We start with an antibody Fv and its target, the molybdopterin synthase sulfur carrier subunit. How does the Fv sit? We cannot say, because the prediction does not place it reliably on the target. Every structure and binding outcome here is computed, not measured.

The target reads: MPVTVRYFAGARAAAGVDSETRDAGTLDELVGQLVASHGERLEKVLTACSFLVDGTSTRDRSLALAPGAVVDVLPPFAGG

Our starting design reads: VH: QVQLVQSGAEVKKPGSSVKVSCKASGYTSDDPADSWVRQAPGQGLEWMGRIFPLIGITNYAQKFQGRVTITADKSTSTAYMELSSLRSEDTAVYYCARAEYGDLFGTAMGYWGQGTTVTVSS VL: QSVLTQPPSASGTPGQRVTISCSGSSSNMGNDFVNWYQQLPGTAPKLLIYDANERPRGVPDRFSGSKSGTSASLAISGLQSEDEADYYCAALDISSHEVVFGGGIKLTVL

A model of the two together, with the target as the first chain:
Amino acid sequence: MPVTVRYFAGARAAAGVDSETRDAGTLDELVGQLVASHGERLEKVLTACSFLVDGTSTRDRSLALAPGAVVDVLPPFAGG
Amino acid sequence: QVQLVQSGAEVKKPGSSVKVSCKASGYTSDDPADSWVRQAPGQGLEWMGRIFPLIGITNYAQKFQGRVTITADKSTSTAYMELSSLRSEDTAVYYCARAEYGDLFGTAMGYWGQGTTVTVSS
Amino acid sequence: QSVLTQPPSASGTPGQRVTISCSGSSSNMGNDFVNWYQQLPGTAPKLLIYDANERPRGVPDRFSGSKSGTSASLAISGLQSEDEADYYCAALDISSHEVVFGGGIKLTVL
Repeated sequence: MPVTVRYFAGARAAAGVDSETRDAGTLDELVGQLVASHGERLEKVLTACSFLVDGTSTRDRSLALAPGAVVDVLPPFAGG
Repeated sequence: QVQLVQSGAEVKKPGSSVKVSCKASGYTSDDPADSWVRQAPGQGLEWMGRIFPLIGITNYAQKFQGRVTITADKSTSTAYMELSSLRSEDTAVYYCARAEYGDLFGTAMGYWGQGTTVTVSS
Repeated sequence: QSVLTQPPSASGTPGQRVTISCSGSSSNMGNDFVNWYQQLPGTAPKLLIYDANERPRGVPDRFSGSKSGTSASLAISGLQSEDEADYYCAALDISSHEVVFGGGIKLTVL
């Protein structure tokens, strides 16, 4: 069951698309796939961005992703 | 060319509030970030906070949390910074600054307003 | 107290190369989101370098940035009298989501 990734602000510019789907079981696995596909510019962004998983902020890259999860890649914010 | 024009100088009493405006004109990229930076006389630069107007995310420096409010009006391309409970040490020049999207997080402030002098005196 | 540490002053002579330093911690200088600003007396700051080593359009290539660990450097080659200014480093602290500045360094051209 794929995960939907949505990009905002600098992450959207670095990825070159607004959204995509990936088959990943953890946030760390997802991030690795995104870096592999999009290269160094997105890699830099992902070191400093904030993530929401189904609307909930997380800093835990080992977090398991439920089938069909939505991951938002946002500029840094204080909500987490 | 992006140009940022700020509202005029203010003289305020301790305990009051000030609201400074910053109007942007010219070309801008996708999702710019508007920051506020102040500089007390003879002192260095101090970041207060920023807003990403398109998505409504704000970040405030811990020092100003609870006293600063940054807002934006997308229809007029104007950002606002309001600082409450003013003290004499808030006397400074207040700058708005815009980071273009291509700097990735809106942290590289490539465009600056002319500054607004706020004087807090009893 | 500024969060990032810069020496308070530096000097050089016309034509020389000057290196200006800035240091911080892993949370604010462990990433590449480090910027440099020039401020001439009585004016707003001007962005010289972003993302550690990138130069905005219109900034001469005699200005360059570098970063190693939690330290960043701004190098100015071919020093000119108009380079006399205050220079600030700034960084993104990824733990607090704040932009933090150095205390500034006054560069004198002798």

Residues are numbered sequentially along each chain, not by an antibody scheme.

## Step 1: Two loops

We try VH Tyr101Phe + VH Phe105Trp + VL Phe33Lys, and the result ranks worse than the start. CDR-H3 loses a hydroxyl and gains a larger ring, while CDR-L1 trades a ring for a charge. Neither design has a dependable pose, so contacts cannot explain the drop. We keep the start.

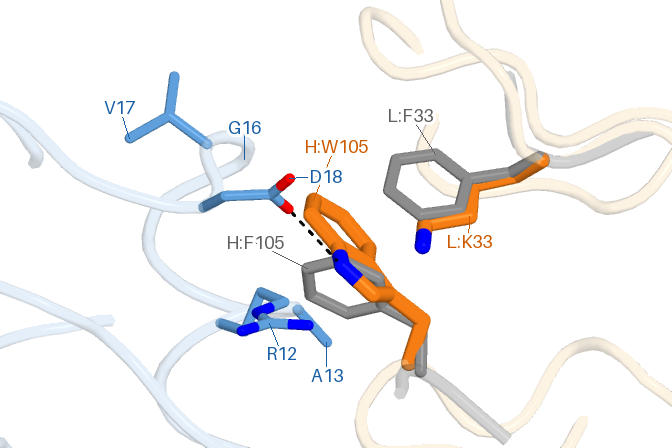
VH Phe105Trp and VL Phe33Lys near target Arg12, Ala13 and Asp18, with the old binder laid onto the new pose, old side chains gray, new ones orange and target residues blue. The close-ups each come from a single predicted structure, whose polar contacts are dashed; the text follows the consensus of the predictions, so the two can differ.

## Step 2: VH 104

VH Leu104Asp ranks better and becomes the best design so far. We now have a pose to read, yet this CDR-H3 aspartate makes no consistent contact with the target. Its effect may be indirect, perhaps through the shape of the loop.

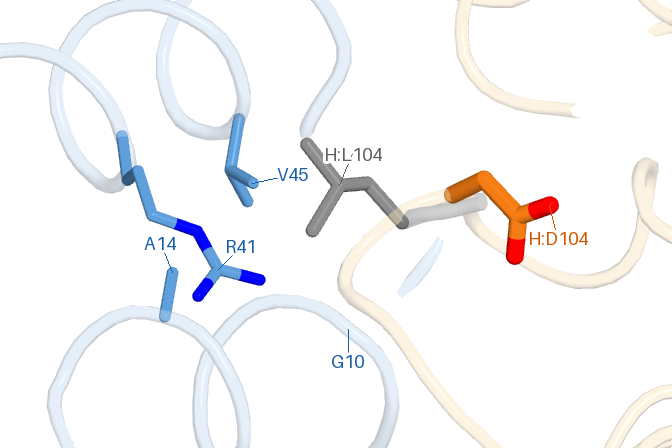
VH Leu104Asp, with target Gly10, Ala14, Arg41 and Val45.

## Step 3: VH 55

With VH Ile55Met, the design ranks worse. The isoleucine, in CDR-H2, rests against target Phe8 and Pro75; with methionine, the whole placement becomes uncertain. A flexible chain may brace this hydrophobic patch less well than a stiffer one. Isoleucine stays.

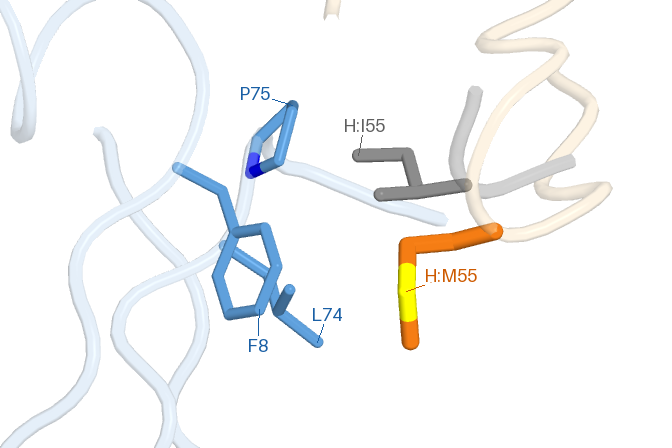
VH Ile55Met beside target Phe8, Leu74 and Pro75.

## Step 4: Three loops

VH Ile55Phe + VH Phe105Ser + VL His97Phe ranks better, and we carry all three forward. The pose shifts. VH Phe55 keeps target Phe8 and exchanges Pro75 for Leu52 and Leu74, good company for an aromatic ring. In CDR-L3, VL Phe97 adds target Ala48 and Cys49 to the Pro76 and Phe77 that histidine already met.

Meanwhile, VH 105 gives up broad packing, including target Ala9, Val45 and Pro75, and the serine only grazes Ala48 and Pro76. So a design can improve while one position loses contacts, though we cannot divide the credit among the three substitutions.

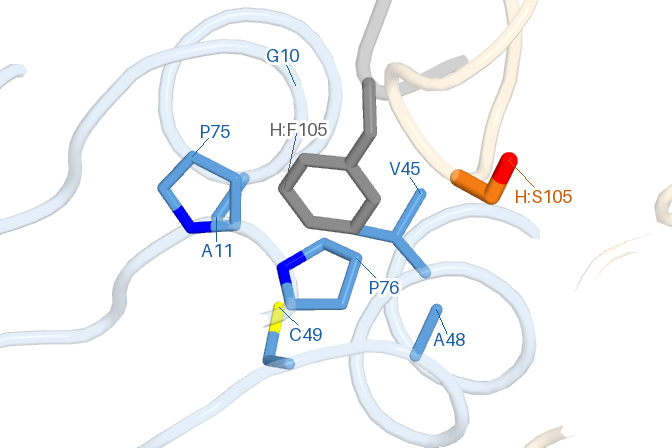
VH Phe105Ser among target Gly10, Val45, Ala48, Pro75 and Pro76.

## Step 5: VH 103

VH Asp103Ser leaves the ranking about the same. The aspartate, in CDR-H3, has no lasting partner, and serine just brushes target Gly10. The charge seems to matter little here, and we stay with aspartate.

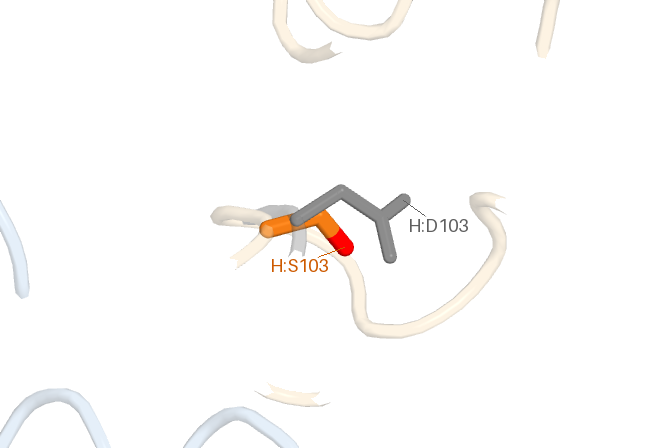
VH Asp103Ser, with no target residue close enough to be drawn.

## Step 6: VH 105

Next comes VH Ser105Leu, which ranks far worse. Serine sits lightly against target Ala48 and Pro76, whereas leucine leaves us without a trustworthy pose. The earlier pose accommodated phenylalanine here, so size alone is not the answer; perhaps the shifted arrangement has little room for a branched chain. We keep serine.

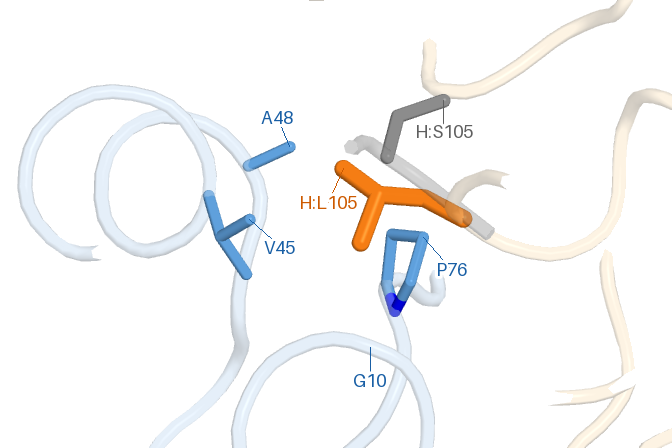
VH Ser105Leu, with target Gly10, Val45, Ala48 and Pro76.

## Step 7: VH 33

In CDR-H1, VH Ala33Ile ranks better and is kept. Alanine has no steady hold on the target, but isoleucine reaches Pro75 and Phe77. VH Arg50 and VH Phe52 also close in on target Phe77. Filling out this hydrophobic cluster plausibly outweighs the losses, which include a salt bridge from VH Asp30 to target Arg12.

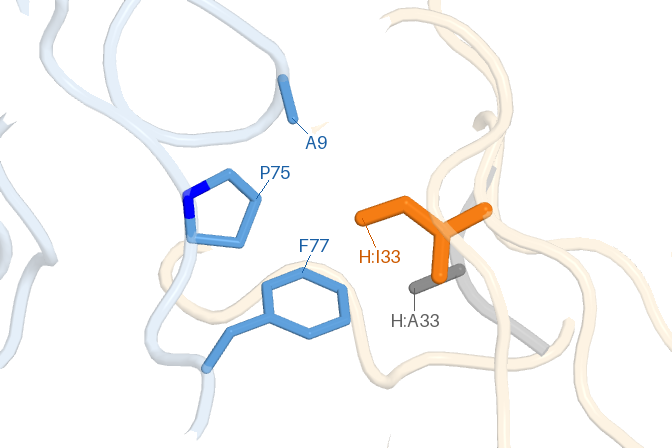
VH Ala33Ile beside target Ala9, Pro75 and Phe77.

## Step 8: Along CDR-H2

Together, VH Phe52Met + VH Phe55Leu + VH Thr58Leu rank worse, and we set them aside. VH 52 loses target Phe77. VH 55 loses target Leu52, Asp72 and Leu74, retaining only Phe8, and the new VH Leu58 merely skims the surface. The two rings probably cover ground that these aliphatic chains cannot, although no substitution is tested alone.

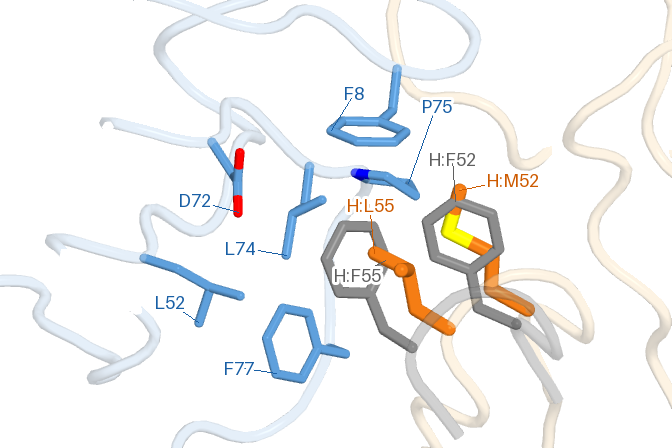
VH Phe52Met and VH Phe55Leu, with target Phe8, Leu52, Leu74 and Phe77.

## Step 9: VH 103

VH Asp103Glu ranks about level with the best design so far. The longer acid swaps a faint touch on target Gly10 for one on Arg41, without forming a salt bridge. An opposite charge nearby does not guarantee a gain. Aspartate remains.

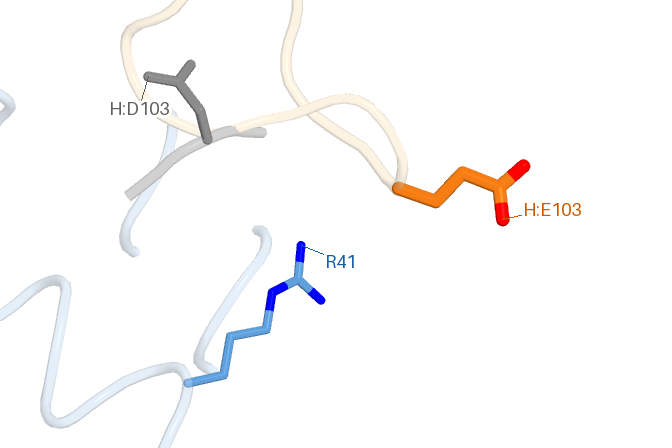
VH Asp103Glu near target Arg41, with the old binder laid onto the new pose.

## Step 10: VL 97

When we make VL Phe97Lys, the design ranks worse. The ring lies across target Pro76, Phe77 and Ala78, while lysine holds only Phe77, and several CDR-H2 residues lose their packing on that same side chain. A flexible, charged residue appears a poor match for this nonpolar stretch, so phenylalanine stays.

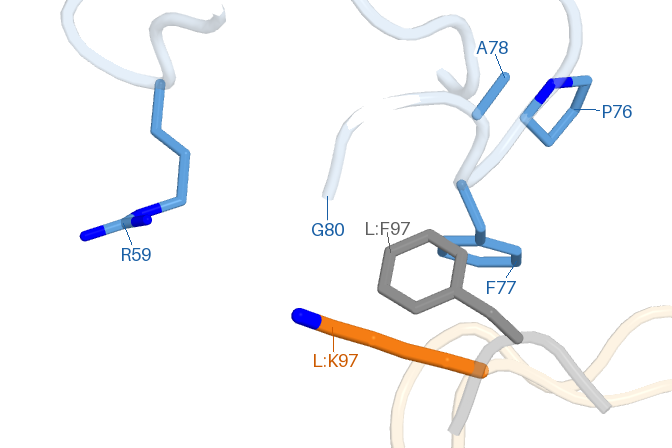
VL Phe97Lys among target Arg59, Pro76, Phe77 and Ala78.

## Step 11: VH 50 and VH 52

VH Arg50Val + VH Phe52Leu makes little difference to the ranking. Valine gives up arginine's hydrogen bond to the backbone of target Pro76, and leucine lets go of target Phe8. Among other rearrangements, VH Trp47 and VH Thr107 pick up target Phe77, which may compensate. Neither substitution is carried forward.

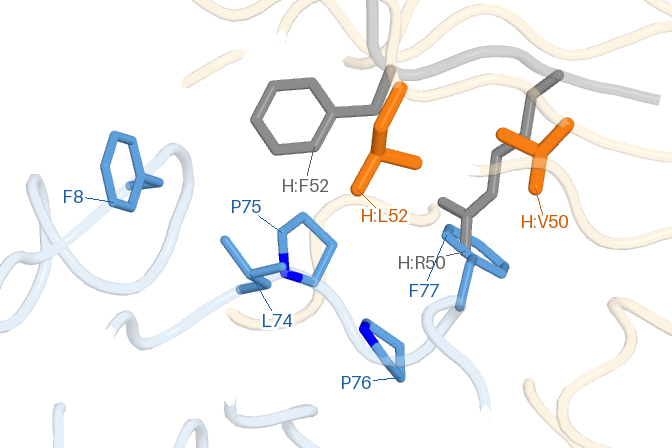
VH Arg50Val and VH Phe52Leu, with target Phe8, Pro75, Pro76 and Phe77.

## Step 12: VH 104

VH Asp104Leu, a return to the starting residue, ranks better, and we adopt it. By now the aspartate forms a salt bridge with target Arg41 and leans on Val45. Leucine lies against Arg41, Lys44 and Val45; remember that arginine and lysine have hydrocarbon stems beneath their charges. VL Asp51 now supplies a salt bridge to target Arg41.

Why does this run opposite to step 2? The pose and the neighbouring residue have both changed since then, so the preference probably depends on that context.

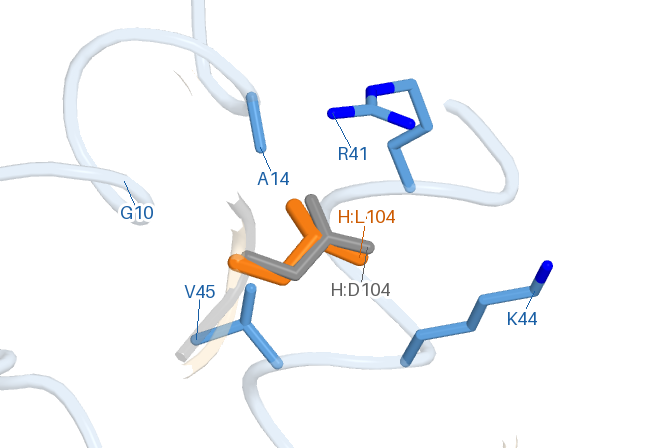
VH Asp104Leu beside target Arg41, Lys44 and Val45.

## Step 13: VL 51

After VL Asp51Asn, in CDR-L2, the ranking is essentially unchanged. The salt bridge to target Arg41 fades to a glancing contact, which suggests that this bridge is not the main reason for the previous gain. We retain aspartate.

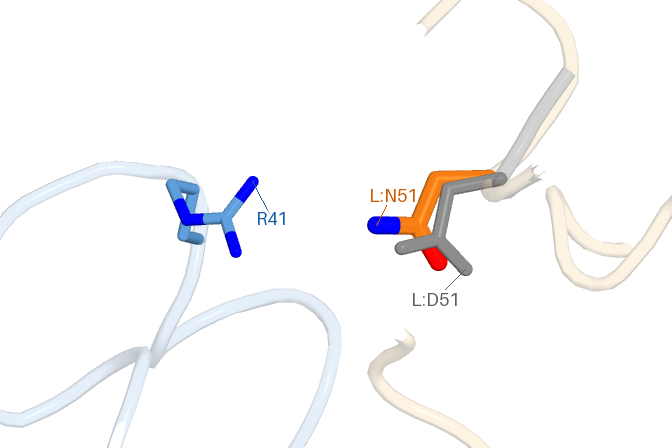
VL Asp51Asn next to target Arg41.

## Step 14: VH 103 and VL 94

The pair VH Asp103Ser + VL Ile94Leu ranks better, and both are kept. VH 103 only brushes target Gly10, before and after. In CDR-L3, isoleucine hardly reaches target Ala48, while leucine, branching farther out, settles onto Ala48 and Pro76. That makes leucine the likelier contributor, but the neutral result for serine alone in step 5 comes from an earlier background.

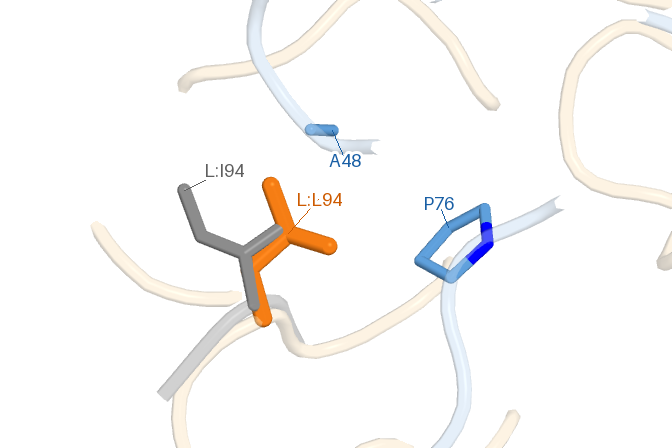
VL Ile94Leu, with target Ala48 and Pro76.

## Step 15: VL 94

VL Leu94Tyr ranks worse, so leucine stays. Tyrosine still meets target Ala48 and even hydrogen bonds to its backbone, but it loses Pro76. The new bond apparently does not repay the lost nonpolar fit.

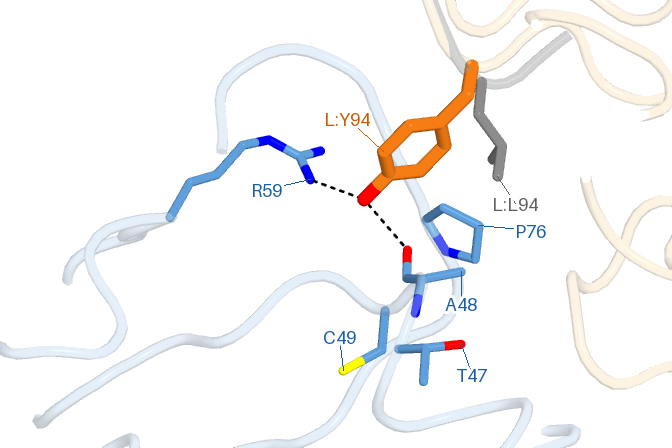
VL Leu94Tyr among target Thr47, Ala48, Arg59 and Pro76.

## The design and its target

The best design overall comes from step 14. It ranks far better than the start and has a confidently predicted interface. It carries VH Ala33Ile + VH Ile55Phe + VH Asp103Ser + VH Phe105Ser + VL Ile94Leu + VL His97Phe.

Its sequence reads: VH: QVQLVQSGAEVKKPGSSVKVSCKASGYTSDDPIDSWVRQAPGQGLEWMGRIFPLFGITNYAQKFQGRVTITADKSTSTAYMELSSLRSEDTAVYYCARAEYGSLSGTAMGYWGQGTTVTVSS VL: QSVLTQPPSASGTPGQRVTISCSGSSSNMGNDFVNWYQQLPGTAPKLLIYDANERPRGVPDRFSGSKSGTSASLAISGLQSEDEADYYCAALDLSSFEVVFGGGIKLTVL

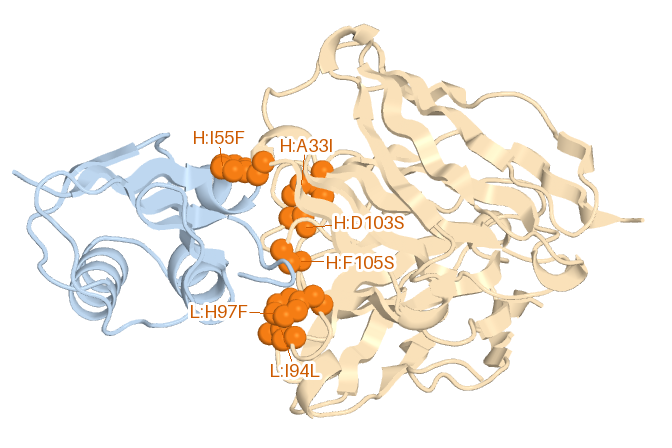
The whole final complex, with the target pale blue, the binder pale orange and side chains that differ from the start as orange spheres.

So what does this target want? The predictions favor nonpolar cover for its stretch from Pro75 to Ala78: isoleucine at VH 33, phenylalanine at VL 97 and leucine at VL 94, which also reaches target Ala48. They favor a ring at VH 55 against target Phe8, Leu52 and Leu74, supported by a hydrophobic residue at VH 52. In this pose, they prefer leucine at VH 104 along target Arg41, Lys44 and Val45, with a small serine at VH 105.

Around that core, VH Asp31 pairs with target Arg12, VL Asp32 with target Lys44, and VL Asp51 and VL Glu54 with target Arg41, though the charge at VL 51 looks dispensable, as does one at VH 103. The predictions argue against methionine at VH 55, leucine at VH 105, lysine at VL 97 and tyrosine at VL 94, and probably against removing both CDR-H2 rings at once.